# Side-chain substitutions in a minibinder for arsenite methyltransferase

Target, arsenite methyltransferase: MTNVREKLAQSLTGTSVEIIPYLPYLLQDLWELGAIPNDIIHLIEQNIEVTPNTKILDLACGKGAVSINLARAFGCKVKGIDLIPEFIDYAVTKALAYGLQDRCEFIVGDINESVLNENGYDIVILASVGDVLGNVLETLLKLKKTVRSRGYILIDDAYSKDDSNKVYHTRELWLKAFSDAGVRLVAEKKAEARVLKDINKYNQDRITQRAHELMKSYPDLVDLFAGYIESQQAECNELEGGNIISVTWLLQKDY

Starting binder: SFYSGSRALLVYLRAMKQAAAEGDEEAKEIYNEAMSVLAQLDTLPDEEILRRVQRIIDLLEAYVRKHPDDIYARRLLRFFRDLYRDVEAEVRAQ

Predicted starting complex, target first:
């Protein structure tokens, strides 16, 4: 069996591939899809002078939680791009509810295409997306092209203390990739354990409720949805177990 | 607790499922075959994966010719073409 097949199967880990058509329904109640907007705001506020003319690019913005919170906190301009139309519809509606429709632009797009065409931003954000743009170095090189000279890159991700983990890279691998990509680590914020537990519980409770609704609608698929609930709880336990560290990094281009 | 790695594939597959639900029989065949192969990524022999992925590519090529505006179908085609080439390259390197 090839490494490509194993990695693709692992990227679908936590569910059978049969769960894929139901994921939009299962996740419909979640606004924040893994990122911690307050940690992102904190790092930007402490390290960057943001003005109303500051331009931020939020790649794979999901339902716009990071974008909207940044626009609300700083009054800046944010462009959010996500491949899922329902997430963009939610983000547009949410921005309107906050009176932020003139500061937030949300479009449906594939970020693998967007990194070829978007440029000139002060800050680019890749929050809770994983390796969708490639390996860590490839991702950093693509993100660099979207921001101005001396611009900033913000990554929300995680690292493993253990070098045997198949999903999460070590912190040392991340730091080497920063150096190899020509970006400087400006600041780092680890997620607080209590905050992570509260987010995970909130999300798991909502996912479980929607999974139970699907079990009623599709009695032949009960094991599929129960397996998904179990796999999501196992991921929560791993992230809370102390070996995987959820982190936000603020980086700056060397030039 | 959230997507990683596979979100793009999810969107492409969902678009094909929606076309199938609207009565497009070619979209239904593509969706069913794609879902079957993805469910068996860790169990099928390499040669079977390559054969099944090639069939998905052939079906998608015909579909895209009939639906040139369907950007998600074109991206799904690219995904399976890339999968075929990457698997084939690893098999040849062994």
């Amino acid at each position: 069996m090839t490494n490509v097949r194993e990695k693709l199967a692992q990227s679908l880990t936590g569910t059978s591939v049969e769960i894929i058509p139901y994921l939009p329904y299962l996740l419909q109640d979640l606004w924040e899809l893994g990122a911690i907007p307050n940690d992102i705001i904190h790092l930007i506020e402490q390290n960057i002078e943001v003005t109303p003319n500051t331009k931020i690019l939020d790649l794979a913005c999901g339902k716009g939680a990071v974008s909207i919170n940044l626009a609300r906190a700083f009054g800046c301009k944010v462009k959010g791009i996500d491949l899922i139309p329902e997430f963009i519809d939610y983000a547009v509606t949410k921005a309107l509810a906050y009176g932020l429709q003139d500061r937030c632009e949300f479009i449906v797009g594939d970020i693998n295409e967007s990194v070829l065409n978007e440029n000139g931003y002060d800050i680019v954000i890749l929050a809770s997306v994983g390796d969708v743009l490639g390996n860590v170095l490839e991702t950093l090189l693509k993100l660099k092209k979207t921001v101005r000279s001396r611009g900033y890159i913000l990554i929300d991700d995680a690292y493993s203390k253990d070098d045997s983990n198949k999903v999460y890279h070590t912190r040392e691998l991340w730091l080497k990739a920063f150096s190899d990509a020509g970006v400087r680590l400006v600041a780092e914020k680890k997620a607080e354990a209590r905050v992570l537990k509260d987010i995970n519980k909130y999300n798991q409770d909502r996912i479980t409720q929607r999974a139970h609704e699907l079990m009623k609608s599709y009695p032949d698929l009960v094991d599929l949805f129960a397996g998904y609930i179990e796999s999501q709880q196992a991921e929560c336990n791993e992230l809370e177990g102390g070996n995987i560290i959820s982190v936000t990094w603020l980086l700056q281009k060397d030039y | 607790s959230f997507y990683s790695g596979s979100r793009a594939l999810l969107v492409y597959l969902r678009a094909m499922k929606q076309a199938a639900a609207e009565g497009d029989e070619e979209a239904k065949e593509i969706y069913n075959e794609a879902m079957s192969v993805l469910a068996q990524l860790d169990t099928l022999p390499d040669e079977e994966i390559l054969r099944r992925v090639q069939r998905i590519i052939d079906l998608l090529e015909a579909y895209v010719r009939k639906h040139p505006d369907d950007i998600y179908a074109r991206r799904l085609l690219r995904f399976f073409r890339d999968l075929y080439r990457d698997v084939e390259a690893e098999v040849r390197a062994q």

All structures and binding effects described here are inferred by computation, not observed in experiments.

## Mutant 1

Problem: With the starting binder as the reference, what do Arg14→His in helix 1 and Ile49→Phe in helix 3 do?

Solution: The modelled interaction gets much stronger, and this mutant becomes the reference. Arg14 has no stable partner, whereas His14 rests against target Val17, Ile20 and Pro21, a nonpolar patch that may suit a compact ring better than a long, charged chain. Phe49 lies against target Arg5, as isoleucine does. Neither substitution can be credited alone.

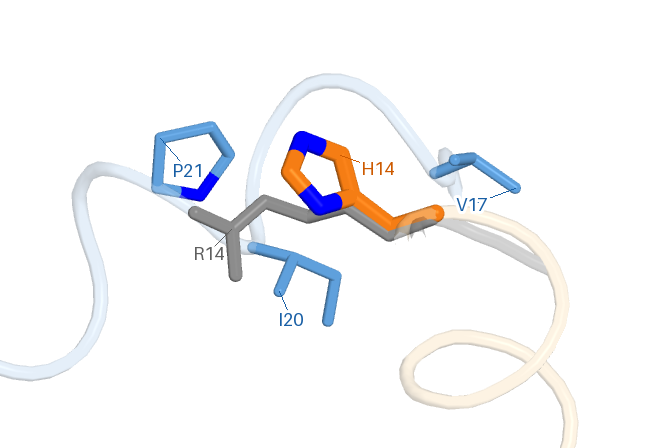
Arg14→His near target Val17, Ile20 and Pro21, with the old binder overlaid on the new pose (old side chain gray, new orange, target residues blue). Each close-up shows one of several predicted models, with close polar atoms joined by dashes; some don't hold up in repeat predictions, and the text doesn't count them.

## Mutant 2

Problem: How does the binder fare with His14→Met in helix 1 and Leu41→Tyr in the loop after helix 2?

Solution: The calculation strongly disfavors the pair, and the reference stands. In the reference, His14 covers its nonpolar patch, while Leu41 touches target Leu8 and Ala9 and makes a backbone hydrogen bond to Arg5. Tyrosine may be too bulky there, but the mutant cannot be placed reliably, so its contacts are unknown.

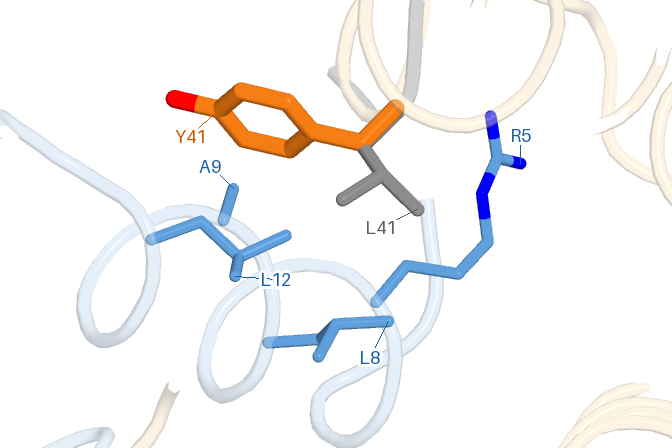
Leu41→Tyr overlaid on the reference pose, with target Arg5, Leu8, Ala9 and Leu12.

## Mutant 3

Problem: What follows from Ser1→Phe at the binder's N-terminus?

Solution: It is predicted to be harmless but no help, and is not kept. Serine hydrogen-bonds to the backbone of target Ser128, while phenylalanine leans on target Gly34, possibly an even trade.

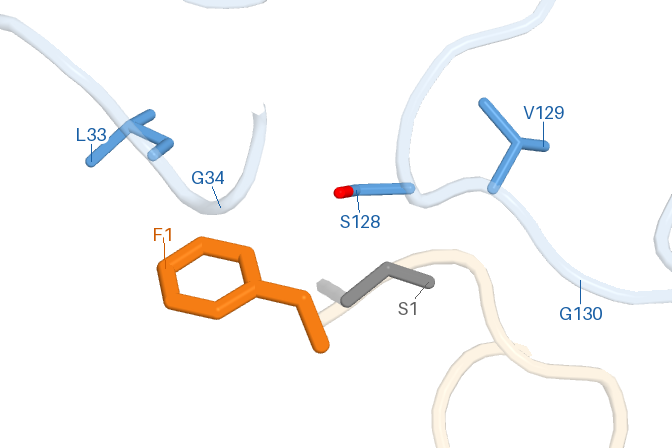
Ser1→Phe with target Leu33, Gly34, Ser128, Val129 and Gly130.

## Mutant 4

Problem: Does shortening a loop side chain with Leu41→Val matter?

Solution: It is expected to hurt, so leucine stays. Valine retains the backbone bond to target Arg5 and still reaches Leu8 and Ala9, so these contacts do not explain the loss. Its shorter, β-branched shape may fit less snugly.

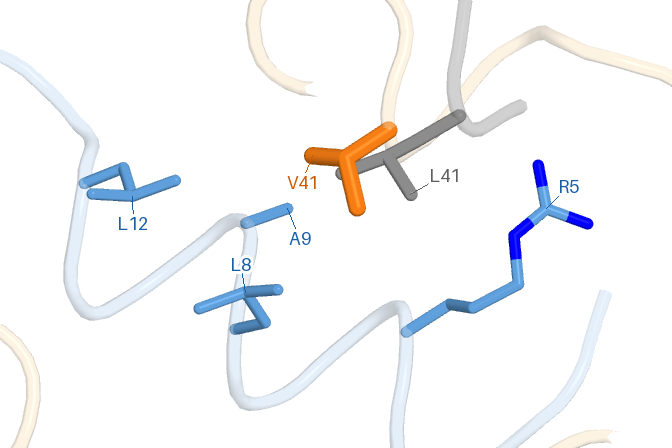
Leu41→Val with target Arg5, Leu8, Ala9 and Leu12.

## Mutant 5

Problem: What about Leu41→Gly together with Asp86→Asn in helix 4?

Solution: The pair is computed to be unfavorable and is dropped. Glycine preserves the backbone bond to target Arg5 but has no side chain to cover Leu8 and Ala9. Position 86 touches target Val4 either way, making lost packing at 41 the likelier cause.

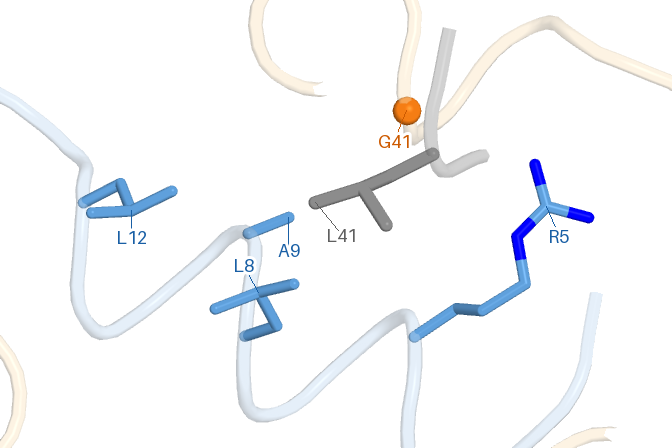
Leu41→Gly with target Arg5, Leu8, Ala9 and Leu12.

## Mutant 6

Problem: What is the effect of Arg7→Met in helix 1?

Solution: It is favored by the calculation and joins the reference. Arginine's salt bridge to target Glu235 gives way to methionine's contact with target Leu23, and binder Val11 now reaches target Ile20. Burying nonpolar surface may be worth more here than a charge pair that competes with water.

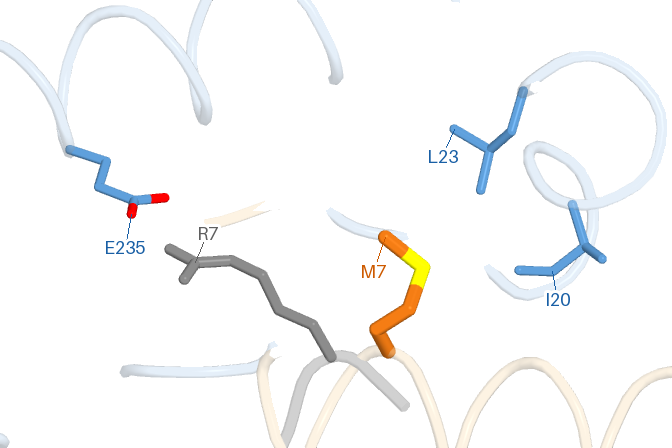
Arg7→Met with target Ile20, Leu23 and Glu235.

## Mutant 7

Problem: How do Leu13→His in helix 1 and Leu44→Glu in the loop before helix 3 perform?

Solution: The modelled interaction gets much weaker, and both leucines stay. Leu13 touches target Val17, whereas His13 only grazes Pro21 and Pro24. The backbone bond to target Arg5 passes from binder position 44 to Thr43, and the whole binder shifts. The leucines may help seat it, though their roles are not separated.

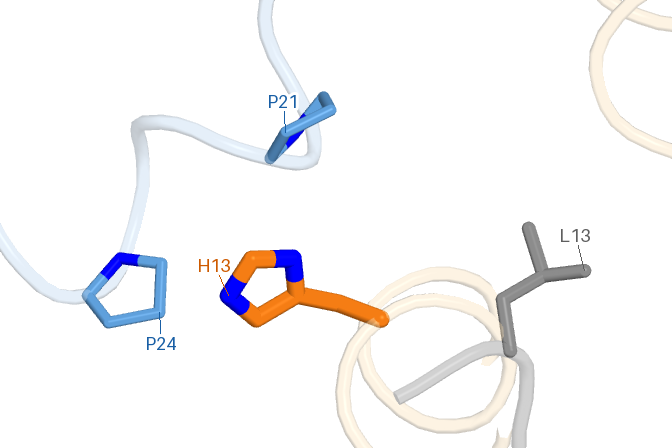
Leu13→His near target Pro21 and Pro24, with the old binder overlaid on the new pose.

## Mutant 8

Problem: What does reversing a loop charge with Asp42→Arg do?

Solution: The computed effect is neutral, and the reference is unchanged. Arginine keeps aspartate's contact with target Met1, reaches Ala9 and forms a salt bridge with Glu6. The cost of ordering a flexible side chain may offset these additions.

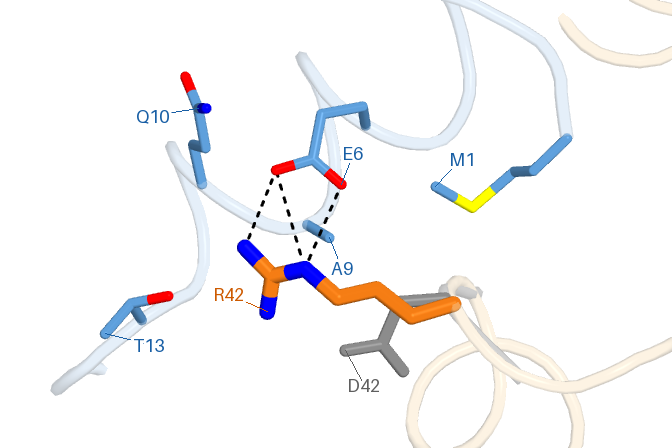
Asp42→Arg with target Met1, Glu6, Ala9, Gln10 and Thr13.

## Mutant 9

Problem: What happens with Arg75→Gly and Arg78→Ala, both in helix 4?

Solution: The pair is predicted to be helpful and is carried forward. Arg75 forms salt bridges with target Asp110 and Glu113, while glycine only brushes Asp110. Arg78 hydrogen-bonds to target Asn112 but sits near the target's positive Lys142, and alanine has no lasting contact. Relief of that repulsion, plus new packing of binder Tyr12 and Ile71, may outweigh the lost bonds.

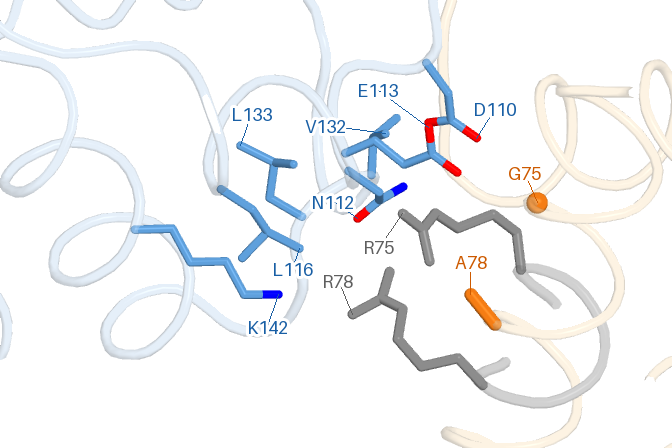
Arg75→Gly and Arg78→Ala with target residues including Asp110, Asn112, Glu113 and Lys142.

## Mutant 10

Problem: How does Tyr72→Arg in helix 4 compare with the reference?

Solution: The modelled interaction is about the same, and tyrosine stays. Both residues hydrogen-bond to the backbone of target Leu83. Tyrosine's additional packing against that leucine apparently adds little.

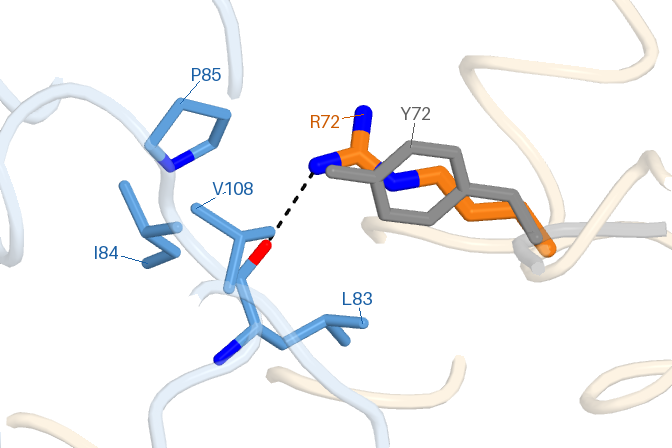
Tyr72→Arg with target Leu83, Ile84, Pro85 and Val108.

## Mutant 11

Problem: What results from combining Tyr12→His in helix 1 with Asp42→Arg?

Solution: The combination is computed to be favorable and becomes the reference. His12 keeps tyrosine's contact with target Leu83 and hydrogen bond to Asp110, but no longer presses against Asp110. Asp42 only skims target Met1, whereas Arg42 lies along Met1, Glu6 and Ala9 and pairs with Glu6's charge. Asp42→Arg alone is neutral in mutant 8, so the gain may depend on His12 or on the altered helix 4.

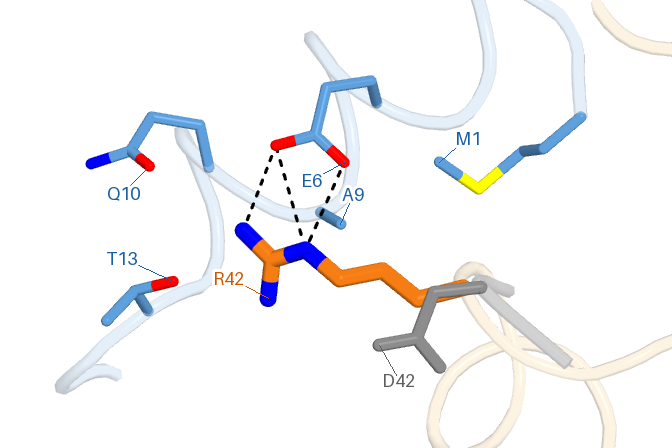
Asp42→Arg beside target Met1, Glu6, Ala9, Gln10 and Thr13.

## Mutant 12

Problem: What do Ser6→Ile in helix 1 and Arg42→Phe in the loop do?

Solution: They are predicted to be harmful and are not kept. Ile6 touches target Ser11, Leu12 and Thr15 but loses serine's hydrogen bond to the Ser11 backbone. Phe42 still meets target Met1 and Ala9 but cannot form the Glu6 salt bridge. The added nonpolar surface seems not to repay these polar losses.

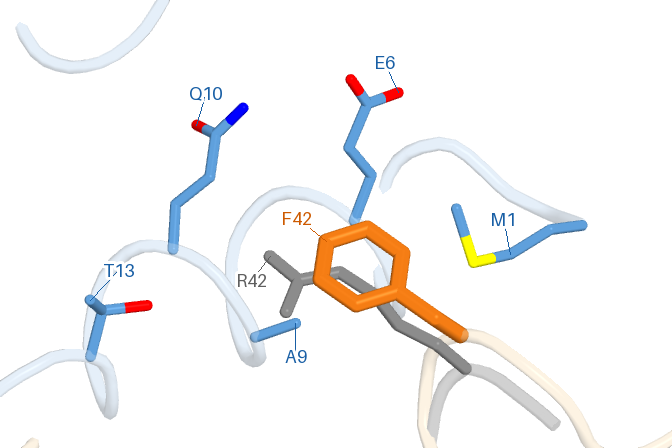
Arg42→Phe with target Met1, Glu6, Ala9, Gln10 and Thr13.

## Mutant 13

Problem: How does the reversal His12→Tyr fare alongside Val64→Leu in helix 3?

Solution: The calculation shows no clear preference, and the reference stands. Either ring at 12 touches target Leu83 and hydrogen-bonds to Asp110, while neither residue at 64 engages the target. This suggests that histidine alone does not account for the gain in mutant 11.

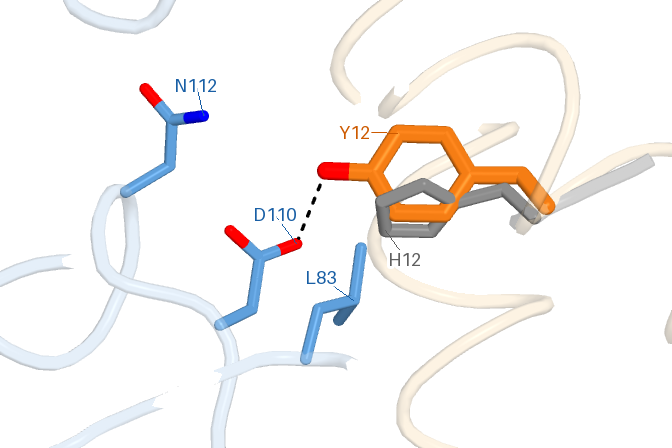
His12→Tyr with target Leu83, Asp110 and Asn112.

## Mutant 14

Problem: What is the effect of Leu10→Phe in helix 1 with Gly75→Ala in helix 4?

Solution: The pair is disfavored by the calculation and is set aside. Phe10 adds target Leu12 and Thr15 to leucine's contacts with Ser16, Val17 and Ile20, but binder Leu9 loses target Leu12, and binder Leu13 and His14 lose target Val17. The ring may displace its neighbors. Ala75, like glycine, hardly reaches target Asp110, though it could also contribute.

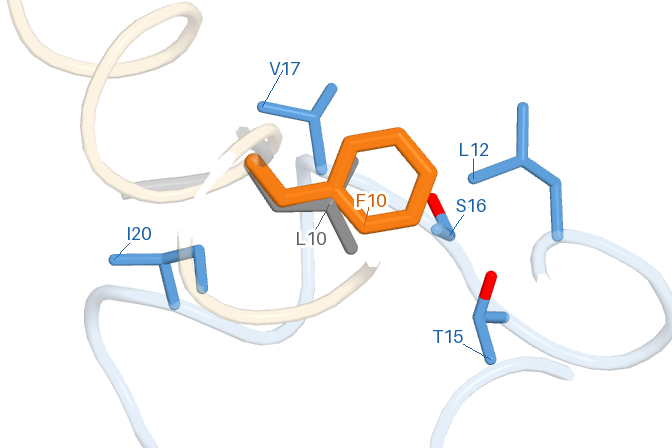
Leu10→Phe with target Leu12, Thr15, Ser16, Val17 and Ile20.

## Mutant 15

Problem: What follows from Gln40→Leu in helix 2 and Leu44→Asp in the adjoining loop?

Solution: The pair is expected to hurt, and neither is kept. Leu40 loses glutamine's faint contact with target Arg5, and the backbone bond to Arg5 moves from binder position 44 to Thr43. Salt bridges from binder Arg42 to target Glu6 and binder Asp46 to target Arg5 disappear, suggesting a rearranged loop.

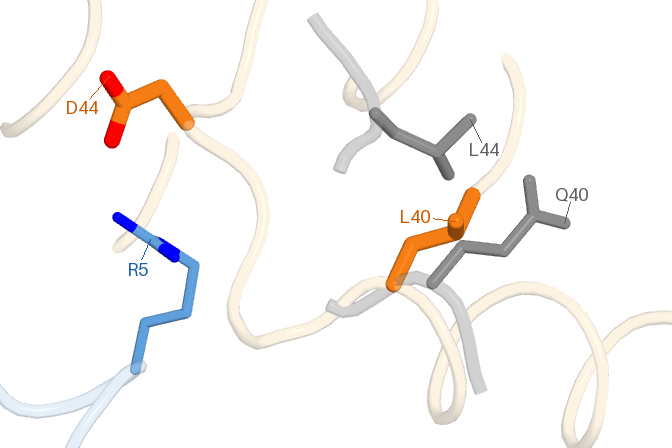
Leu44→Asp and Gln40→Leu near target Arg5, with the old binder overlaid on the new pose.

## What the target wants from a binder

The best design is mutant 11, predicted to bind much more strongly than the start. It carries Arg7→Met, Tyr12→His, Arg14→His, Asp42→Arg, Ile49→Phe, Arg75→Gly and Arg78→Ala.

Final binder: SFYSGSMALLVHLHAMKQAAAEGDEEAKEIYNEAMSVLAQLRTLPDEEFLRRVQRIIDLLEAYVRKHPDDIYARGLLAFFRDLYRDVEAEVRAQ

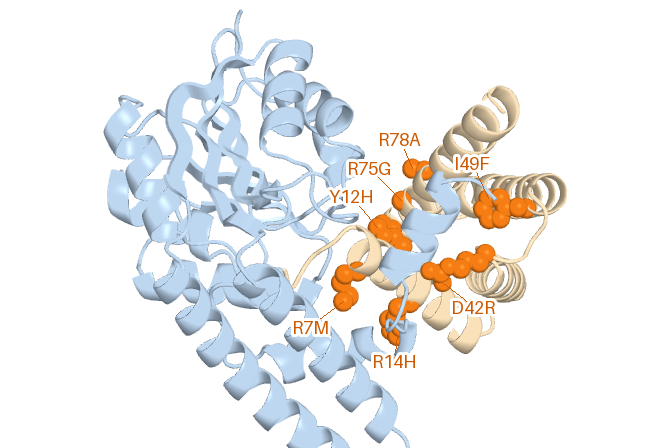
The final complex, with the target pale blue, the binder pale orange and side chains that differ from the start as orange spheres.

The predictions favor uncharged, moderately sized side chains where helix 1 meets target Val17, Ile20, Pro21 and Leu23: binder Met7, Leu10, Leu13 and His14. Hydrogen bonders suit the flanking sites, with serine at 6, histidine or tyrosine at 12, and tyrosine or arginine at 72.

Against the target's N-terminal helix, they favor binder Leu41 and Leu44, with Arg42 and Asp46 matching the charges of target Glu6 and Arg5. Binder Phe49, Phe79, Leu83 and Val87 add packing there. At binder positions 75 and 78, small residues are preferred to two arginines.

The predictions argue against shrinking binder Leu41. On the less certain evidence of paired substitutions, they also discourage large rings at 10 or 41, histidine at 13, acids at 44, and nonpolar replacements at 6 and 42.